Interviewer: The target is Npun_R3866, a putative regulatory protein from Nostoc punctiforme, with this sequence: MEIQLINIGFGNIVSANRVVAIVSPESAPIKRIITDARDRGQLIDATYGRRTRAVIITDSSHVILSAIQPETVANRFVISRDHQTVDN

The starting binder is a nanobody: QVQLVESGGSLVQPGGSLRLSCAASGRTSDIFLYGWFRQAPGKEREFVAAIIYDGSFINYADSAKGRFTLSRDNTKNTVYLQMNSLKPDDTAVYYCAALLPGGYGKNARGGFYWGQGTQVTVSS

Here is the predicted structure of the unmutated complex.
Amino acid sequence: MEIQLINIGFGNIVSANRVVAIVSPESAPIKRIITDARDRGQLIDATYGRRTRAVIITDSSHVILSAIQPETVANRFVISRDHQTVDN
Amino acid sequence: QVQLVESGGSLVQPGGSLRLSCAASGRTSDIFLYGWFRQAPGKEREFVAAIIYDGSFINYADSAKGRFTLSRDNTKNTVYLQMNSLKPDDTAVYYCAALLPGGYGKNARGGFYWGQGTQVTVSS
């Protein structure tokens, strides 16, 4: 099984096969989900202080915040699958 | 709290079809996302498909894309996984999962609640 990696900004990387959903941070339910993840120590803040634009929910129960828009993160997921053919 | 009960797992022939159901009870109005995961013997549990509560987003794992369809019945608090063109590699226990705010209990792991699973076996 090849590992597919997605750059989510500032040199942070997530494995594509661990991503459950990529969503906007704008709704009240997702804001509470973010707070819950922080409280349990499973929030990964990859924004480096910039405004959160995407919330990535993983199969390990981690929640990842990115300053990259959700459409861009999703496009990188698609591109990553196309570029997983290894060539030196 | 939320309880999830999977059903529909069965023995089927390669190329066959099967429909799994996951019925949710309890705080179902708080569910943000439903998901299906599976675990084959000796392997790690892997993501299969997920749907946001309002139906606006559906994501499929590459192994499921084009063969499996996730849908939901709002009136019954139930999600379905229609599995077509089944292969022996699809043999696994299939688990329903739900993500909701504020819900961490015995059945919850990292914000997800899990069902007990339903066995799917694809073999001649």
């Amino acid at each position: 099984m090849e590992i597919q990696l997605i750059n989510i900004g500032f040199g942070n990387i997530v494995s594509a096969n661990r991503v459950v959903a990529i969503v906007s941070p704008e709704s009240a339910p997702i804001k509470r989900i973010i707070t819950d993840a922080r409280d349990r120590g499973q929030l990964i803040d990859a924004t480096y202080g910039r405004r959160t634009r995407a919330v990535i929910i993983t199969d390990s129960s981690h929640v990842i915040l990115s300053a990259i828009q959700p459409e861009t993160v999703a496009n990188r997921f698609v591109i990553s699958r196309d570029h997983q053919t290894v060539d030196n | 709290q939320v309880q999830l009960v999977e059903s529909g797992g069965s023995l089927v022939q390669p190329g066959g079809s099967l429909r799994l159901s996951c019925a949710a009870s309890g705080r179902t109005s708080d569910i943000f996302l439903y998901g299906w995961f599976r675990q084959a013997p000796g392997k790690e549990r892997e993501f299969v498909a997920a749907i946001i509560y309002d139906g606006s987003f559906i994501n499929y794992a590459d192994s499921a894309k084009g063969r499996f369809t996730l849908s939901r019945d709002n009136t019954k608090n139930t999600v379905y996984l229609q599995m077509n063109s089944l292969k022996p590699d699809d043999t696994a226990v299939y688990y329903c999962a739900a993500l909701l705010p504020g819900g961490y209990g015995k059945n919850a792991r990292g914000g997800f609640y899990w069902g007990q699973g339903t066995q799917v076996t694809v073999s001649s």

Where does it sit?

Designer: Across a hydrophobic patch formed by the target's strand residues V20, A21, V23 and I57 and helix residues P29, I30 and I33. The target's charged D36, R40 and R81 offer polar contacts. Numbering is sequential along each chain, not by an antibody scheme. All structures and binding effects here are computed predictions, not measurements.

Interviewer: Does the variant with F32V, F57E and P101I retain, exceed or fall short of the starting design's binding?

Designer: It is predicted to fall short, so the start remains our baseline. In CDR1, binder F32 lies against target V23, I30, I33 and I57, whereas valine reaches only I33. In CDR2, F57E gives up packing on target A21 and merely grazes I22 and V23. In CDR3, P101I keeps proline's partners, target P29, R32 and I33. Lost aromatic packing probably outweighs a new contact between binder Y53 and target P29, though no mutation is isolated.

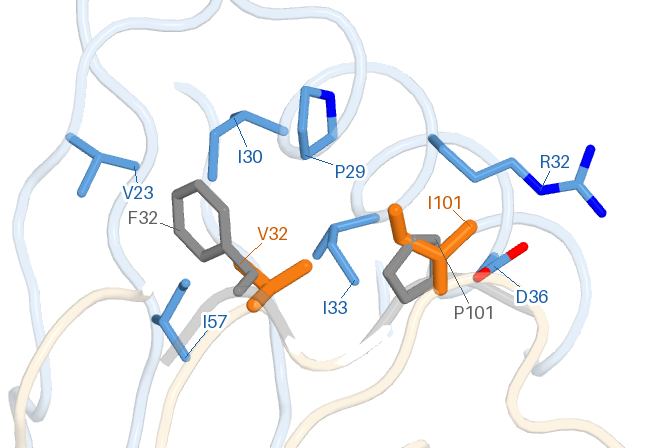
F32V and P101I near target V23, P29, I30, R32, I33 and I57, with old side chains gray, new ones orange and target residues blue. Throughout, dashed lines are the polar contacts of just the one model drawn; only those that persist from model to model count as bonds in the text.

Interviewer: What is the binding consequence of L100T?

Designer: Essentially unaltered predicted binding, so the baseline stays. This CDR3 leucine only brushes target I33 and D36, and threonine brushes just D36. There seems to be little packing to lose.

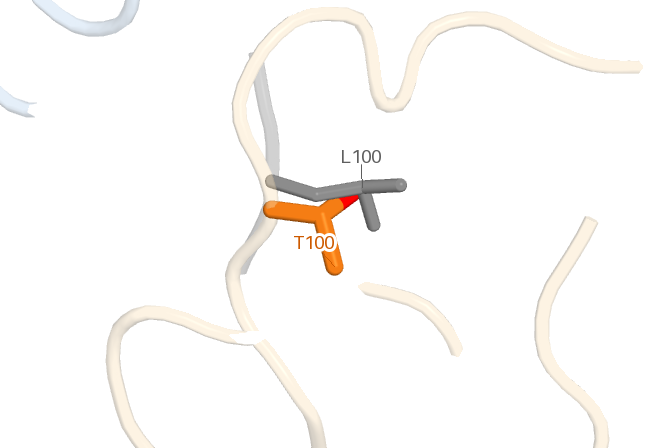
L100T, with no target residue near enough to be drawn.

Interviewer: How does binding shift, if at all, with I52L, Y104G and N107G?

Designer: It isn't predicted to shift appreciably, and none is kept. Leucine at binder position 52 rests on target V23 as isoleucine does. Y104G removes a CDR3 contact with target D36, while binder position 107 has no stable partner either way. Binder K65 gains a salt bridge to target D82, so gains and losses may cancel.

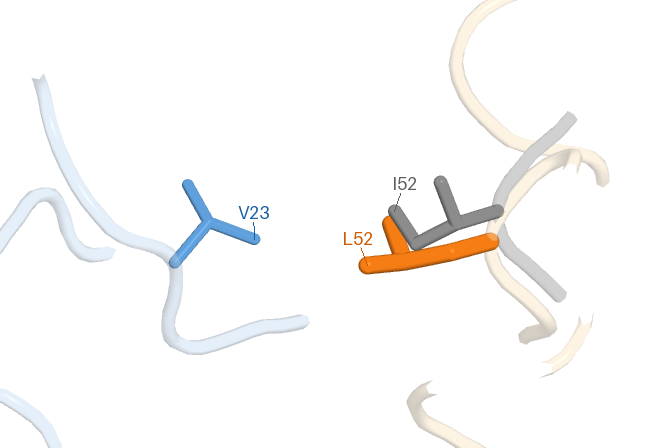
I52L beside target V23.

Interviewer: How does F32W compare with the baseline?

Designer: It is expected to retain the baseline's binding, and phenylalanine stays. Tryptophan covers the same target residues, V23, I30, I33 and I57. This hydrophobic surface apparently accepts either aromatic side chain without rewarding the extra size.

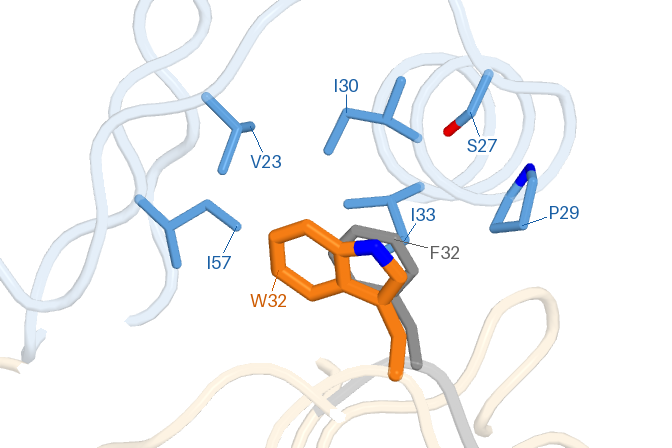
F32W among target V23, S27, P29, I30, I33 and I57.

Interviewer: Summarise what F112Y does to binding.

Designer: It leaves modelled binding about the same and isn't adopted. The CDR3 phenylalanine leans on target S61, while tyrosine instead hydrogen-bonds to the backbone of target T58. A polar group must shed water to make such a bond, which may explain the even trade.

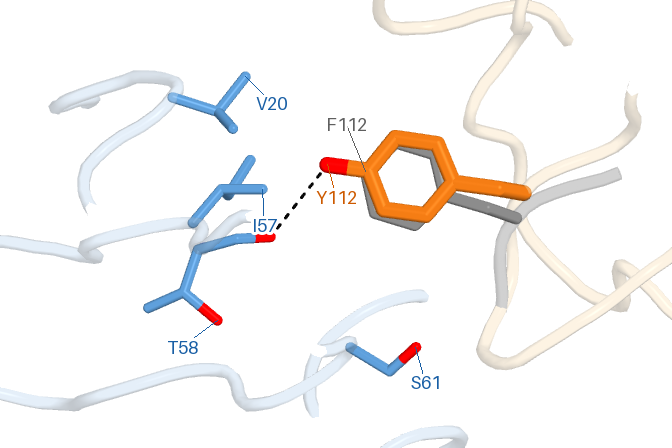
F112Y with target V20, I57, T58 and S61.

Interviewer: Does binding move with N59Q?

Designer: It moves downward in the prediction, so asparagine stays. Binder N59, in CDR2, hydrogen-bonds to the backbone of target V20. Glutamine bonds to the backbone of target V19 instead and lies against V20 and F77. The amide is the same but sits one carbon farther out, so I infer that reach matters more here than added contact.

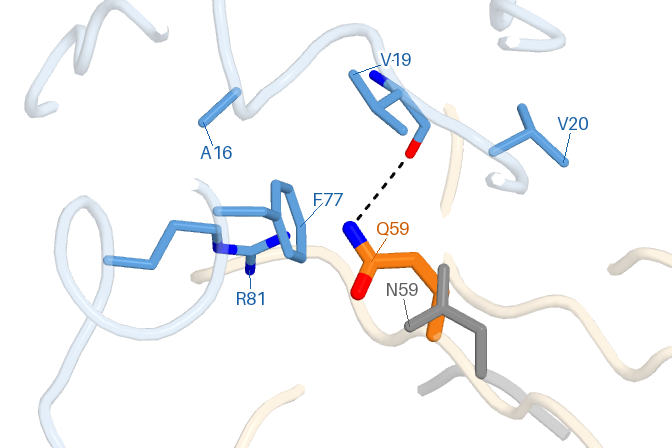
N59Q with target A16, V19, V20, F77 and R81.

Interviewer: Does R109S match, beat or trail the baseline?

Designer: It roughly matches it in computed binding and isn't carried forward. Arginine and serine at this CDR3 position both just skim target S61, although binder F112 loses its packing on that residue. Neither the positive charge nor that packing appears essential.

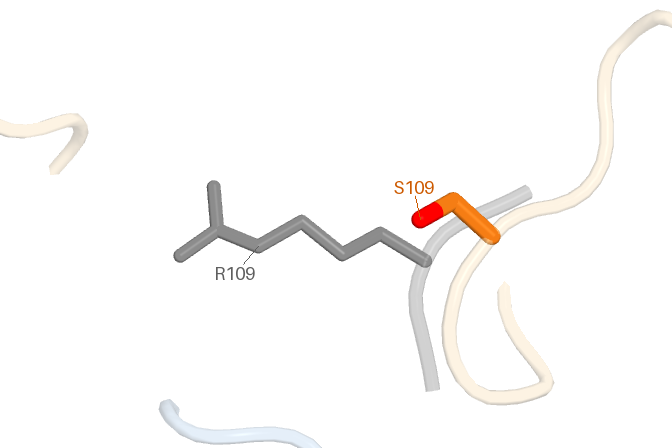
R109S, with no target residue close enough to show.

Interviewer: What is the effect of L33W?

Designer: Greatly reduced predicted binding, so leucine stays. Binder L33, in CDR1, sits against target V20. With tryptophan, the nanobody has no reliable placement on the target, so there are no new contacts to interpret. The double ring may be too bulky for a space that suits leucine.

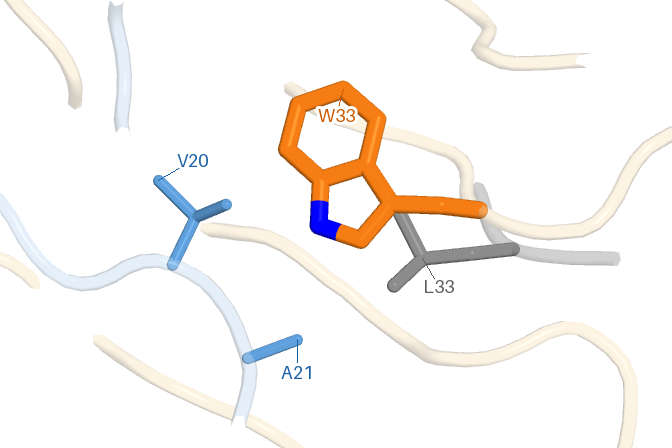
L33W beside target V20 and A21.

Interviewer: Which way, if either, does binding go with N59W?

Designer: Sharply downward, as modelled, and the baseline stands. The complex becomes too uncertain to assign contacts. Tryptophan replaces the small amide that bonds to the backbone of target V20 with a large ring system. Together with glutamine, it suggests that this position tolerates extra size poorly.

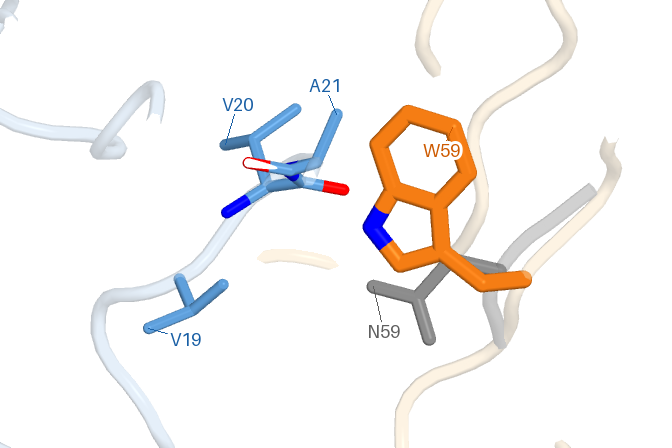
N59W laid onto the earlier design's pose, with target V19, V20 and A21.

Interviewer: Where does the variant with L33F, L99W and Y104K stand against the baseline?

Designer: Its predicted binding falls far short, and it is dropped. In the baseline, binder L33 meets target V20, binder L99 meets target I33 and I57, and binder Y104 meets target D36. The variant has no dependable bound arrangement. Enlarging both leucines could crowd the hydrophobic patch, but the blame can't be divided.

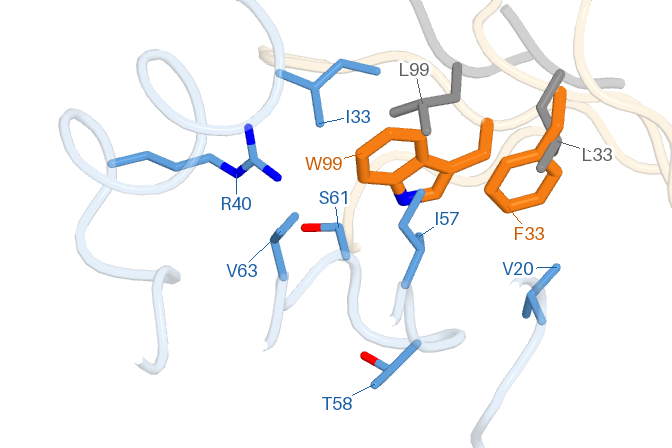
L99W and L33F with target residues including V20, I33, R40 and I57.

Interviewer: What follows for binding from D30N, F32L and L33F together?

Designer: A large predicted reduction, so none is kept. Binder D30 has no lasting target contact, but binder F32 and L33 both press on the hydrophobic patch, and their replacements can't be placed with confidence. L33F is shared with the previous variant, which makes it a suspect without isolating it.

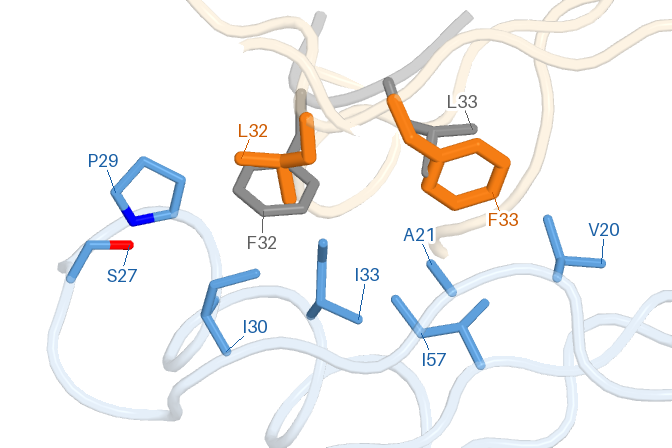
F32L and L33F with target residues including V20, A21, I30, I33 and I57.

Interviewer: Can you tell me how binding shifts with F32I, A50V and L100R?

Designer: It is expected to shift downward, leaving the baseline in place. Isoleucine at binder position 32 touches target P29 and I33 but loses V23, I30 and I57. A50V turns a glancing contact with target V20 into packing, and L100R only grazes target I33. As with valine at binder position 32, losing the ring's broad coverage is a plausible cause, though both cases involve other mutations.

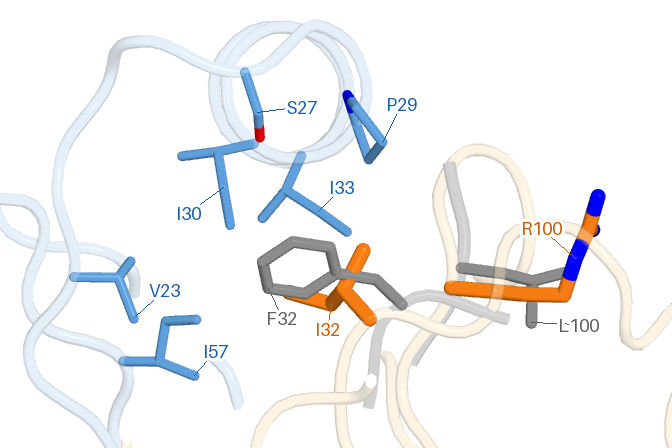
F32I and L100R with target V23, S27, P29, I30, I33 and I57.

Interviewer: Does L99N retain, exceed or fall short of the baseline's binding?

Designer: It falls short in the prediction, so leucine stays. Binder L99, in CDR3, nestles against target I33 and I57, which asparagine hardly reaches. Those isoleucine side chains offer an amide no hydrogen bonds, so the variant probably loses hydrophobic packing without compensation.

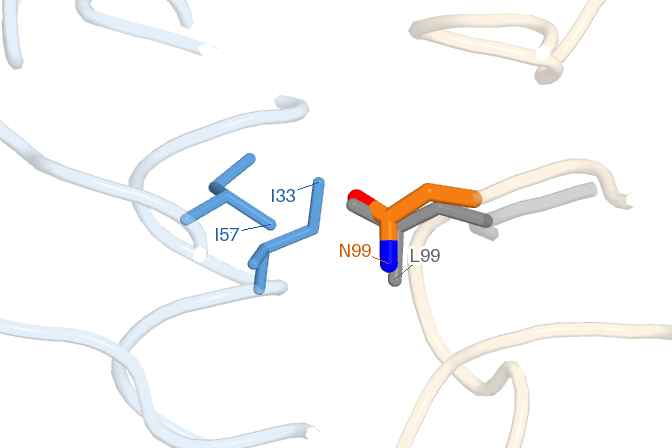
L99N beside target I33 and I57.

Interviewer: Summarise the binding consequence of Y34R.

Designer: Enhanced predicted binding, and this variant becomes the baseline. Neither tyrosine nor arginine at this CDR1 position makes a persistent target contact, so direct contacts don't explain the gain. An indirect effect on neighbouring binder residues F32 and L33 is possible, but that is conjecture.

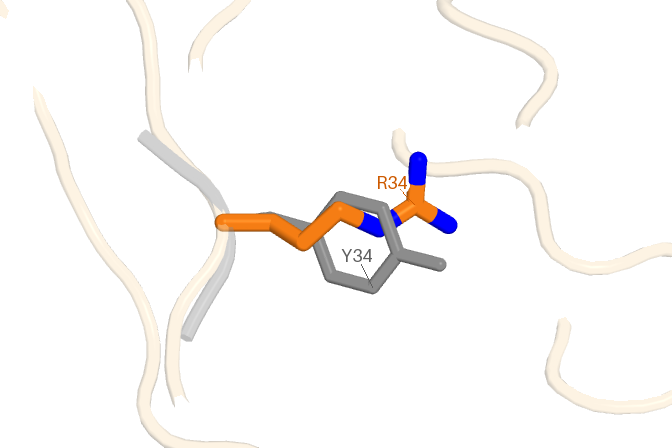
Y34R, with no target residue near enough to be drawn.

Interviewer: With Y34R in place, how does binding shift with G102I, G111P and F112W?

Designer: Steeply downward, by prediction, so all three CDR3 mutations are discarded. The backbone of binder G102 hydrogen-bonds to target D36, whereas isoleucine only brushes it. G111P goes from grazing target R40 to packing on R40 and S61, and F112W adds target V20 to its S61 contact. Binder F32 also gains target P29.

However, binder F57 loses the contact with target I22 that it has in this baseline, and binder N59 and the Y60 backbone lose hydrogen bonds to target R81. Glycine permits backbone shapes that isoleucine and proline resist, so a reshaped loop may cost more than the added packing returns.

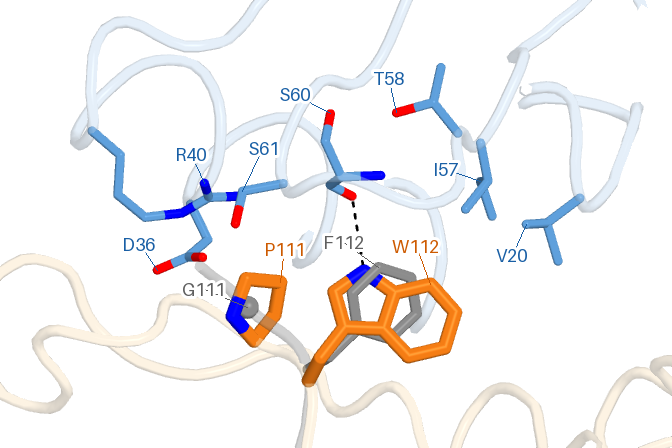
F112W and G111P with target residues including V20, D36, R40 and S61.

Interviewer: How does L33Y measure up to the baseline?

Designer: It falls far short in modelled binding, and leucine stays. Leucine's fit against target V20 gives way to a complex with no trustworthy arrangement. Every variant with an aromatic residue at binder position 33 behaves this way, which suggests too little room for a ring.

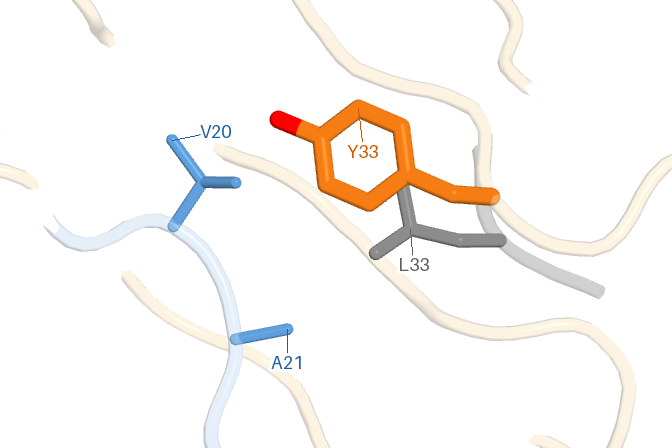
L33Y beside target V20 and A21.

Interviewer: What is the consequence of I52V, L100T and G103A?

Designer: Enhanced predicted binding, so all three join the baseline. I52V keeps the packing on target V23 with a smaller side chain. L100T leaves only a light touch on target D36, and G103A loses its own faint contact there. Binder F57 gains target F77, while binder F32 loses target I57, binder Y104 loses target D36, and binder G110 loses its backbone hydrogen bond to target S61.

The loops may settle differently, but these contacts don't clearly explain the gain. L100T alone is about neutral on the starting design, and no single mutation can take the credit.

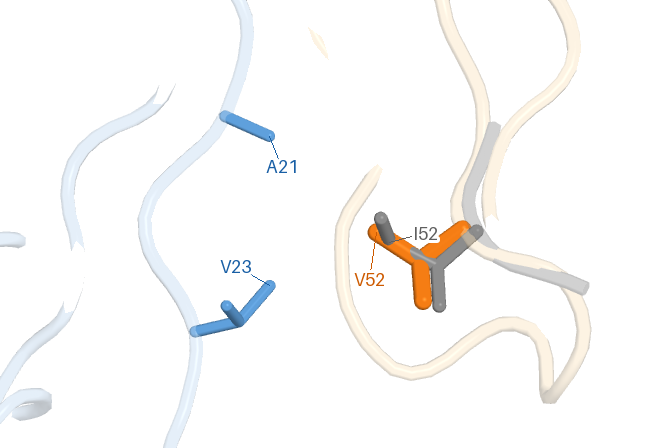
I52V beside target A21 and V23.

Interviewer: Which design is best overall?

Designer: The one carrying Y34R, I52V, L100T and G103A. Its predicted binding is far better than the start's, with moderate confidence in the modelled interface. Its sequence is: QVQLVESGGSLVQPGGSLRLSCAASGRTSDIFLRGWFRQAPGKEREFVAAIVYDGSFINYADSAKGRFTLSRDNTKNTVYLQMNSLKPDDTAVYYCAALTPGAYGKNARGGFYWGQGTQVTVSS

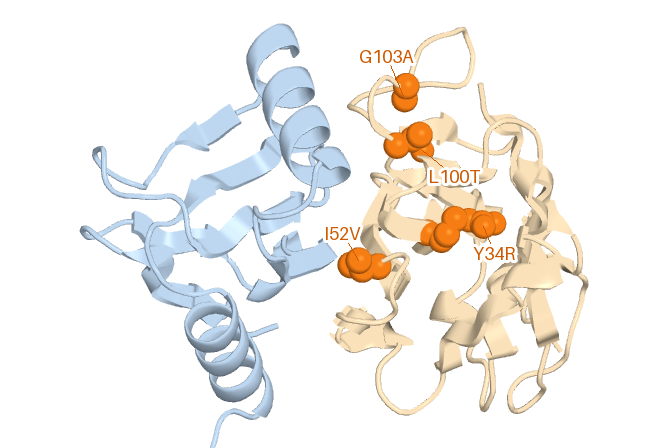
The whole final complex, with the target pale blue, the binder pale orange and side chains that differ from the start as orange spheres.

Interviewer: What does this target want from a binder?

Designer: The predictions favor hydrophobic side chains sized to its patch. That means an aromatic residue at binder position 32 over target V23, I30 and I33, leucine at binder position 33 against target V20, and leucine at binder position 99 against target I33 and I57. In the best design, binder V52 also covers target V23, binder F57 covers target A21, I22 and F77, and binder P101 rests on target P29, R32 and I33. The nanobody's framework residues F37 and F47 meet target D59 and V20, respectively.

Around that packing, they favor asparagine at binder position 59, bonding to the target's V19 and V20 backbone and to R81. Target R81 also takes a hydrogen bond from the binder's Y60 backbone and forms a salt bridge with binder D62. Binder G102 and G110 use their backbones to bond to target D36 and R40. Arginine at binder position 34 is favored too, despite having no steady partner.

They argue against rings at binder position 33, larger residues at 59 and a polar residue at 99. With less certainty, because the mutations come in groups, they also disfavor smaller aliphatic residues at binder position 32 and bulky or rigid replacements for its glycines at 102 and 111.